# Mutational analysis of a minibinder against a DUF2325 domain-containing protein

The target is a DUF2325 domain-containing protein from Planctomycetota.

Target sequence: MSNKRNILVIGEIDRSGFSRIRDWLHQIAPAATVRISKGFDGTSGVHDERLEKSFVDPDVIVVCQSWSDEFSAGEVALALGRWPLALWVCCYGAWCASDGRTRSTWPISVRVPVDEAECRLNHVWQVLTQQRGEPLPLTASRDEAFAFDHCLTPPVARP

Starting binder sequence: MGKRLTFVSKDGKITAQAQEYLNKDPGKRPKLVVNEKISDDDTHIYELIVDKDTGEYKSYAVSLKDNERKPPSEEILKIMLSIYKLYKQ

Predicted structure:
Amino acid sequence: MSNKRNILVIGEIDRSGFSRIRDWLHQIAPAATVRISKGFDGTSGVHDERLEKSFVDPDVIVVCQSWSDEFSAGEVALALGRWPLALWVCCYGAWCASDGRTRSTWPISVRVPVDEAECRLNHVWQVLTQQRGEPLPLTASRDEAFAFDHCLTPPVARP
Amino acid sequence: MGKRLTFVSKDGKITAQAQEYLNKDPGKRPKLVVNEKISDDDTHIYELIVDKDTGEYKSYAVSLKDNERKPPSEEILKIMLSIYKLYKQ
């Protein structure tokens, strides 16, 4: 019986800035079922929750954001509400790095610079597959996210 | 796949979903996430994380607009706990 994990990738993953994310996906491919879409609209063709039972909810959602306005705040809120139990990582490119709009679209626990994203993804994968530690919650503080990224034991991050 | 409950308020501003973590990881806790639309460009995300062995919970809120972490209001917390009770039936 397959125990593969479901990964949804959103964005233009083929851009050169995301090569390390593509490498990460290749590393985990034997243990994962990966679906790729350029946007959230391509994944929302099912409007009925009963019809959604035929579409397996993702365990991890990797967003590869190429520019600051690629995903609106409303779009993000809707997606977070659709899959609130998934482990979310938004890998944003260098041209988005200091943009206040990117910071105001994604929770601080979700967004990570693309250069640091593989480290975050490895830790997320370890939590999911090796069952060590707890997932980083959507409402995690900056200190909790830092501790998660650096394998520290945060004072209040356990659950 | 575990039980899933979804609630949407009559005005569509509150959306709540509760589900057990699907991958059967030891120690995973039931989660409830609630979205509240505050304005066209602001949504609050609320989490309730419950330890299924002890019944203890943690709950926090974050605004997507300012990314400031806050405790949920007492009213939202009561709503989350009520939805969680329905989930556990």

All complexes described here are computed models, and the binding outcomes drawn from them are predictions rather than measurements.

## 1. K31->R + N35->V

With K31->R + N35->V, both in binder strand 3, predicted binding is improved. Arginine keeps the lysine's packing against target L85 and adds a hydrogen bond to its backbone. Valine trades the asparagine's hydrogen bond to the backbone of target A77 for packing against G81, while binder N67 loses its bond to the backbone of target R103. Either mutation could account for the gain, and both enter the current lead.

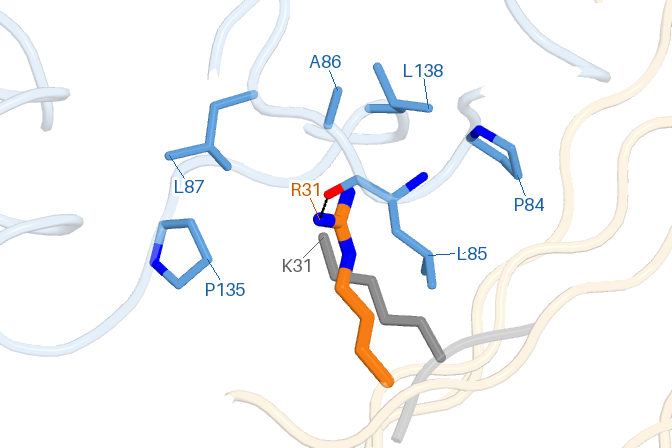
Binder K31->R, with the old side chain in gray, the new one in orange, and target residues including P84, L85 and P135 in blue. Here and below, any dashes link polar atoms that lie close in one sampled model; a bond that most other predictions lack is treated as absent in the text.

## 2. N67->S

The loop mutation N67->S leaves predicted binding unchanged. Asparagine rests against target I108 and hydrogen-bonds to its backbone, whereas the shorter serine only grazes it. These contacts appear to contribute little, and the current lead keeps N67.

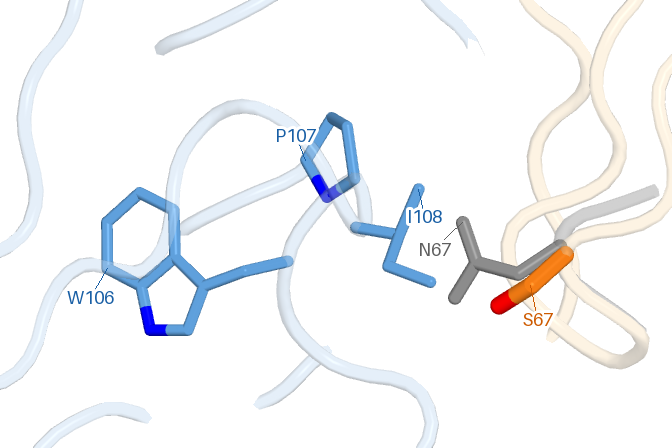
Binder N67->S beside target W106, P107 and I108.

## 3. V33->A

V33->A, in strand 3, is computed to be neutral. Valine contacts target P84 and L85, but alanine reaches only P84. New contacts from binder T15, Y21 and V35 to target G81, L85 and L80, respectively, may compensate. The mutation is not carried forward.

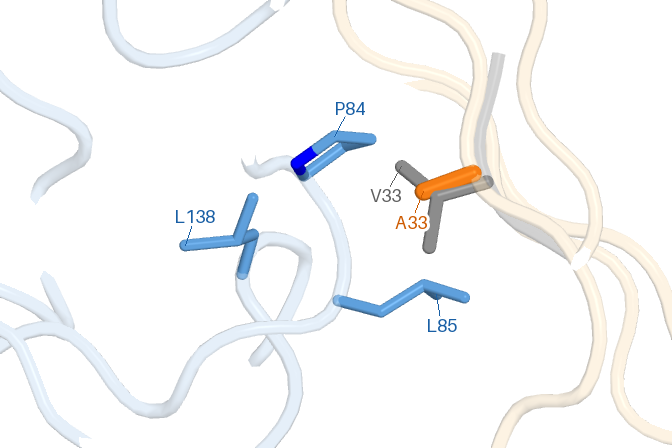
Binder V33->A with target P84, L85 and L138.

## 4. T43->K + L64->Q

The candidate carrying T43->K + L64->Q is expected to be a weaker binder and is set aside. In strand 4, lysine lies against target A77 as threonine does. In the loop, glutamine replaces leucine's packing against target P107 with a hydrogen bond to the T105 backbone, and binder N67 loses its bond to target I108. Giving up nonpolar contact is a plausible cost, although the mutations are not tested separately.

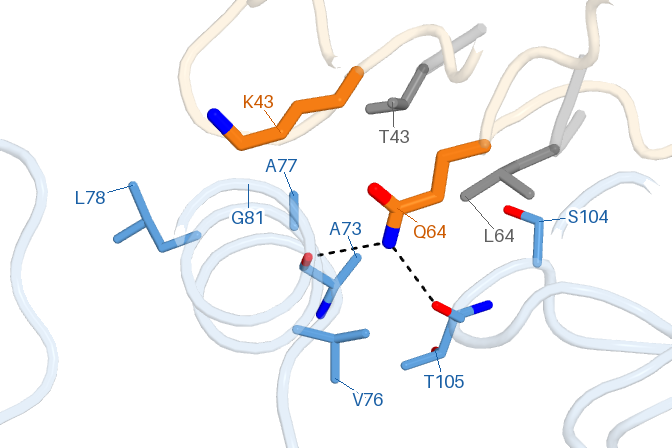
Binder T43->K + L64->Q with target residues including A73, A77, S104 and T105.

## 5. Q19->Y

Predicted binding stays about the same with Q19->Y in strand 2. Glutamine scarcely reaches target L85, while the larger tyrosine settles against it. Binder T15, V35 and K37 also gain contact with target G81, L80 and A77, respectively. The added packing brings no evident benefit, so Q19 stays.

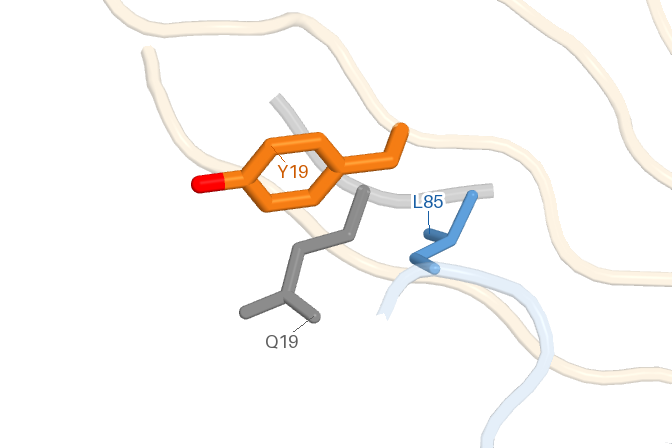
Binder Q19->Y next to target L85.

## 6. L22->Y

L22->Y, also in strand 2, is computed to be favorable and joins the current lead. Leucine has no consistent contact with the target, and tyrosine just brushes target Q130. A hydroxyl-bearing ring may suit this polar neighbor better, but so light a contact does not fully explain the gain.

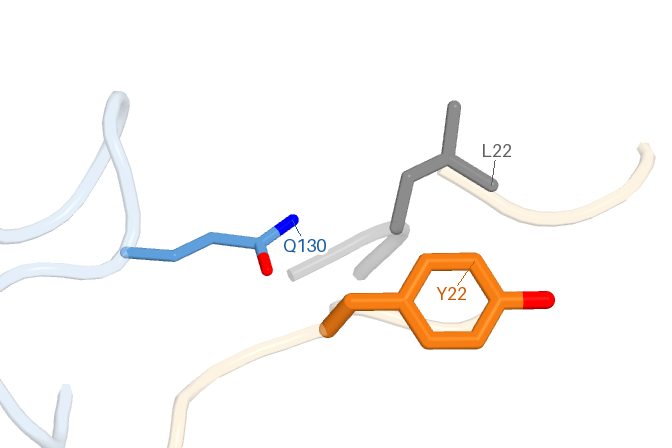
Binder L22->Y near target Q130, with the previous binder superimposed on the new pose.

## 7. E47->V + I49->V

Predicted binding is sharply reduced by E47->V + I49->V in strand 4. In the current lead, E47 lies along target P137, L138 and T139, hydrogen-bonding to the L138 and T139 backbone and the T139 side chain. Binder I49 has no persistent target partner. The candidate cannot be placed reliably on the target, so its contacts are unknown, and neither mutation can be blamed alone. Both are dropped.

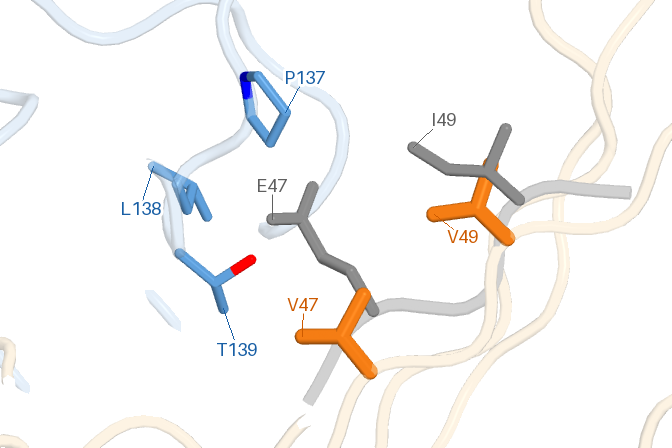
Binder E47->V + I49->V, overlaid on the earlier design's pose, with target P137, L138 and T139.

## 8. V33->D

V33->D is computed to be strongly unfavorable and is discarded. Aspartate occupies the same strand 3 site against target P84 and L85 as valine. Because alanine is tolerated here, the likely problem is charge: a carboxylate pressed against nonpolar side chains sheds water without gaining a polar partner.

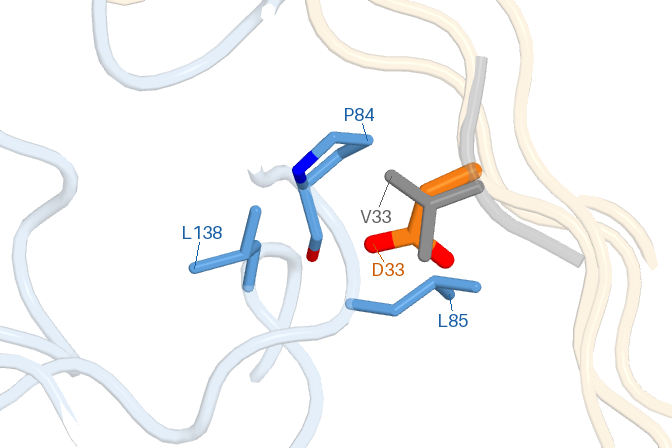
Binder V33->D with target P84, L85 and L138.

## 9. E47->P

E47->P is expected to give a weaker binder, so the current lead stands. Proline still touches target P137 and T139 but loses the L138 contact and the glutamate's hydrogen bonds. Nearby packing shifts too: binder I45 exchanges target T139 for L80, and binder T43 leaves target A77. Proline lacks a backbone NH and fits poorly in strands, so distortion of strand 4 may matter as much as the lost contacts.

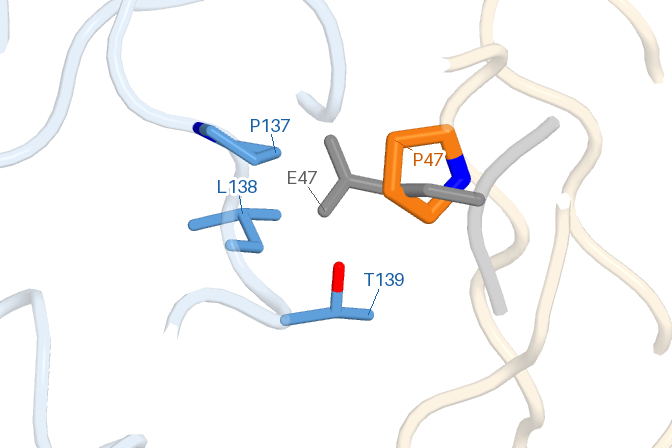
Binder E47->P beside target P137, L138 and T139.

## 10. Y21->S

With Y21->S in strand 2, predicted binding is essentially unchanged. Tyrosine contacts target V127 and P135 and hydrogen-bonds to the V127 backbone, while serine makes no lasting contact. A new contact between binder Y22 and target L128 may offset the loss. The current lead retains Y21.

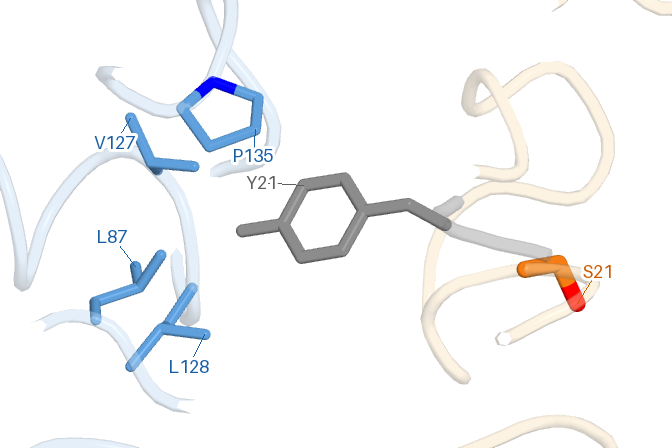
Binder Y21->S with target L87, V127, L128 and P135.

## 11. P26->K

The P26->K candidate is expected to be a stronger binder and becomes the current lead. Proline in strand 3 does not engage the target, whereas lysine forms a salt bridge with target E134. Binder Y21, Y22 and R31 gain packing against target E134, Q131 and P135, respectively, although target T139 loses its contact with binder I45 and its hydrogen bonds with binder E47. Both charge pairing and the removal of a strand proline could contribute.

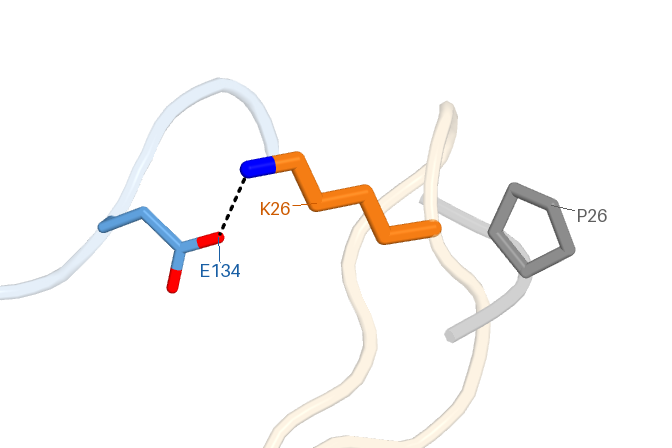
Binder P26->K near target E134.

## 12. D42->H

D42->H in strand 4 makes no appreciable difference to predicted binding and is not adopted. Neither side chain holds a contact with the target. Elsewhere, binder Y60 gains target T139, binder L64 leaves target A77 and L80, and binder N67 leaves target S104, with no apparent net effect.

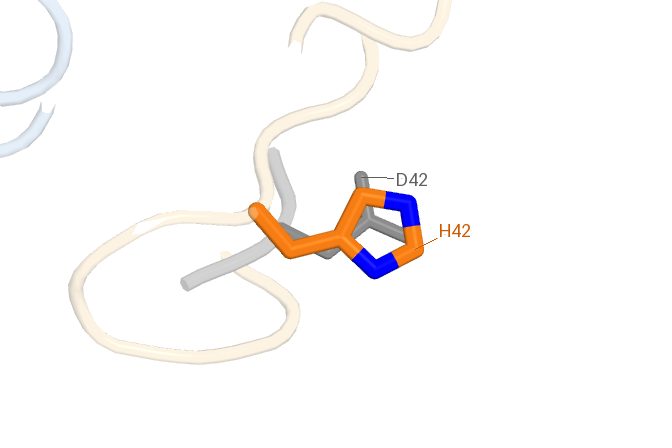
Binder D42->H, with no target residue near enough to be drawn.

## 13. P30->V

Predicted binding is improved by P30->V in strand 3, and the mutation is carried forward. Neither residue engages the target, which suggests an indirect effect, perhaps through valine's preference for strands. Binder N23 gains a hydrogen bond to target E134, binder R29 packs against the same glutamate, and binder T15 meets target G81. The gain comes despite the loss of the K26 salt bridge and of packing by binder R31 and L64 against target P135 and A77, respectively.

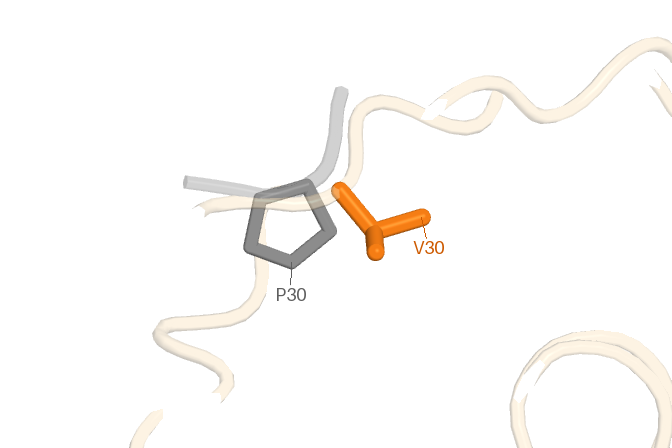
Binder P30->V, with no target residue close enough to show.

## 14. N23->A + E47->I

N23->A + E47->I is computed to be neutral, leaving the current lead in place. In strand 2, alanine touches target G133 but gives up the asparagine's hydrogen bonds to the G133 backbone and E134. Binder Y22 and K24 also disengage from target Q131, while binder R31 regains target P135. In strand 4, isoleucine preserves the packing against target P137, L138 and T139 without the glutamate's hydrogen bonds. Those bonds therefore seem dispensable when packing is maintained, although opposing effects of the two mutations cannot be excluded.

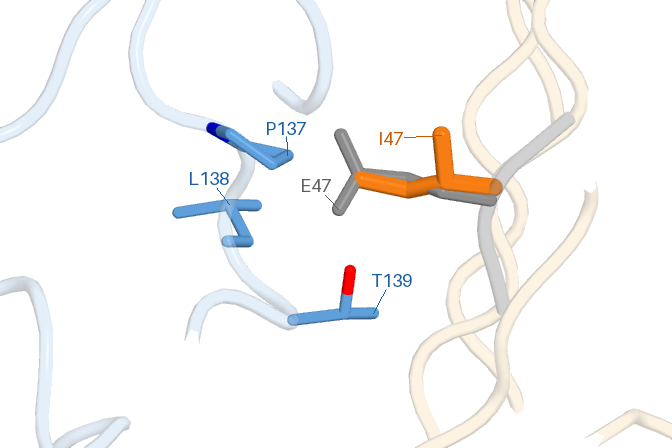
Binder E47->I with target P137, L138 and T139.

## 15. I45->E

I45->E in strand 4 is expected to yield a much weaker binder and is not kept. Isoleucine sits against target L138 and T139. Glutamate retains only L138, and binder E47 loses its hydrogen bond to the backbone of target T139. The probable cost is a partly buried charge against leucine, possibly compounded by repulsion from binder E47.

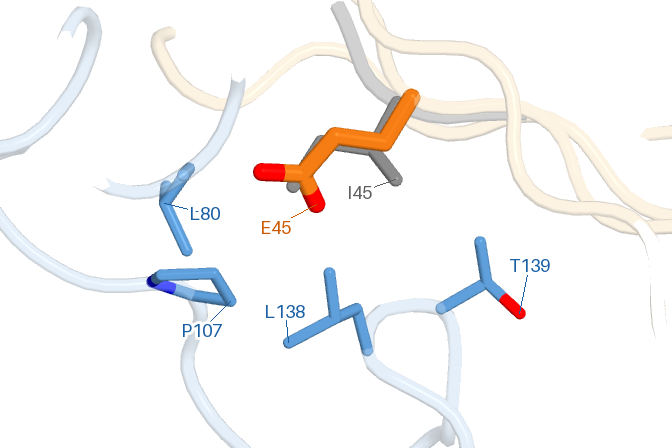
Binder I45->E among target L80, P107, L138 and T139.

## Final design and what the target favors

The best design combines K31->R + N35->V + L22->Y + P26->K + P30->V. Its predicted binding is greatly improved over the start, and its interface is modeled with confidence.

Final binder sequence: MGKRLTFVSKDGKITAQAQEYYNKDKGKRVRLVVVEKISDDDTHIYELIVDKDTGEYKSYAVSLKDNERKPPSEEILKIMLSIYKLYKQ

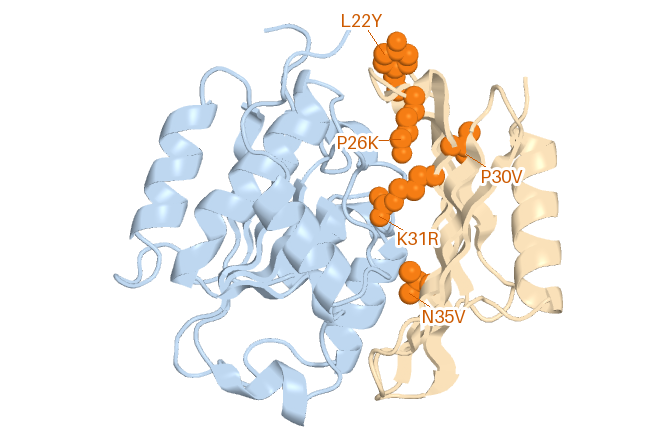
The whole final complex, with the target in pale blue, the binder in pale orange, and side chains that differ from the start as orange spheres.

The predictions favor uncharged packing at binder positions 33 and 45: valine or alanine by target P84 and L85, and isoleucine against target L138 and T139. Binder position 47 appears to need a side chain that covers target P137 to T139, as glutamate or isoleucine does. Binder R31 and V35 are favored as a pair, bonding to the backbone of target L85 and packing against L80 and G81, respectively. Leucine at binder position 64, facing target P107, may also be worth keeping.

Around target Q130 to E134, the models favor binder Y22 and polar or basic partners for the glutamate, supplied in the final design by binder Y21, N23 and R29. They also prefer lysine and valine to proline at binder positions 26 and 30, even without direct contact in the final complex. The main features to avoid, by these predictions, are acidic side chains at binder positions 33 and 45, proline at the strand positions tested, and the combination E47->V + I49->V.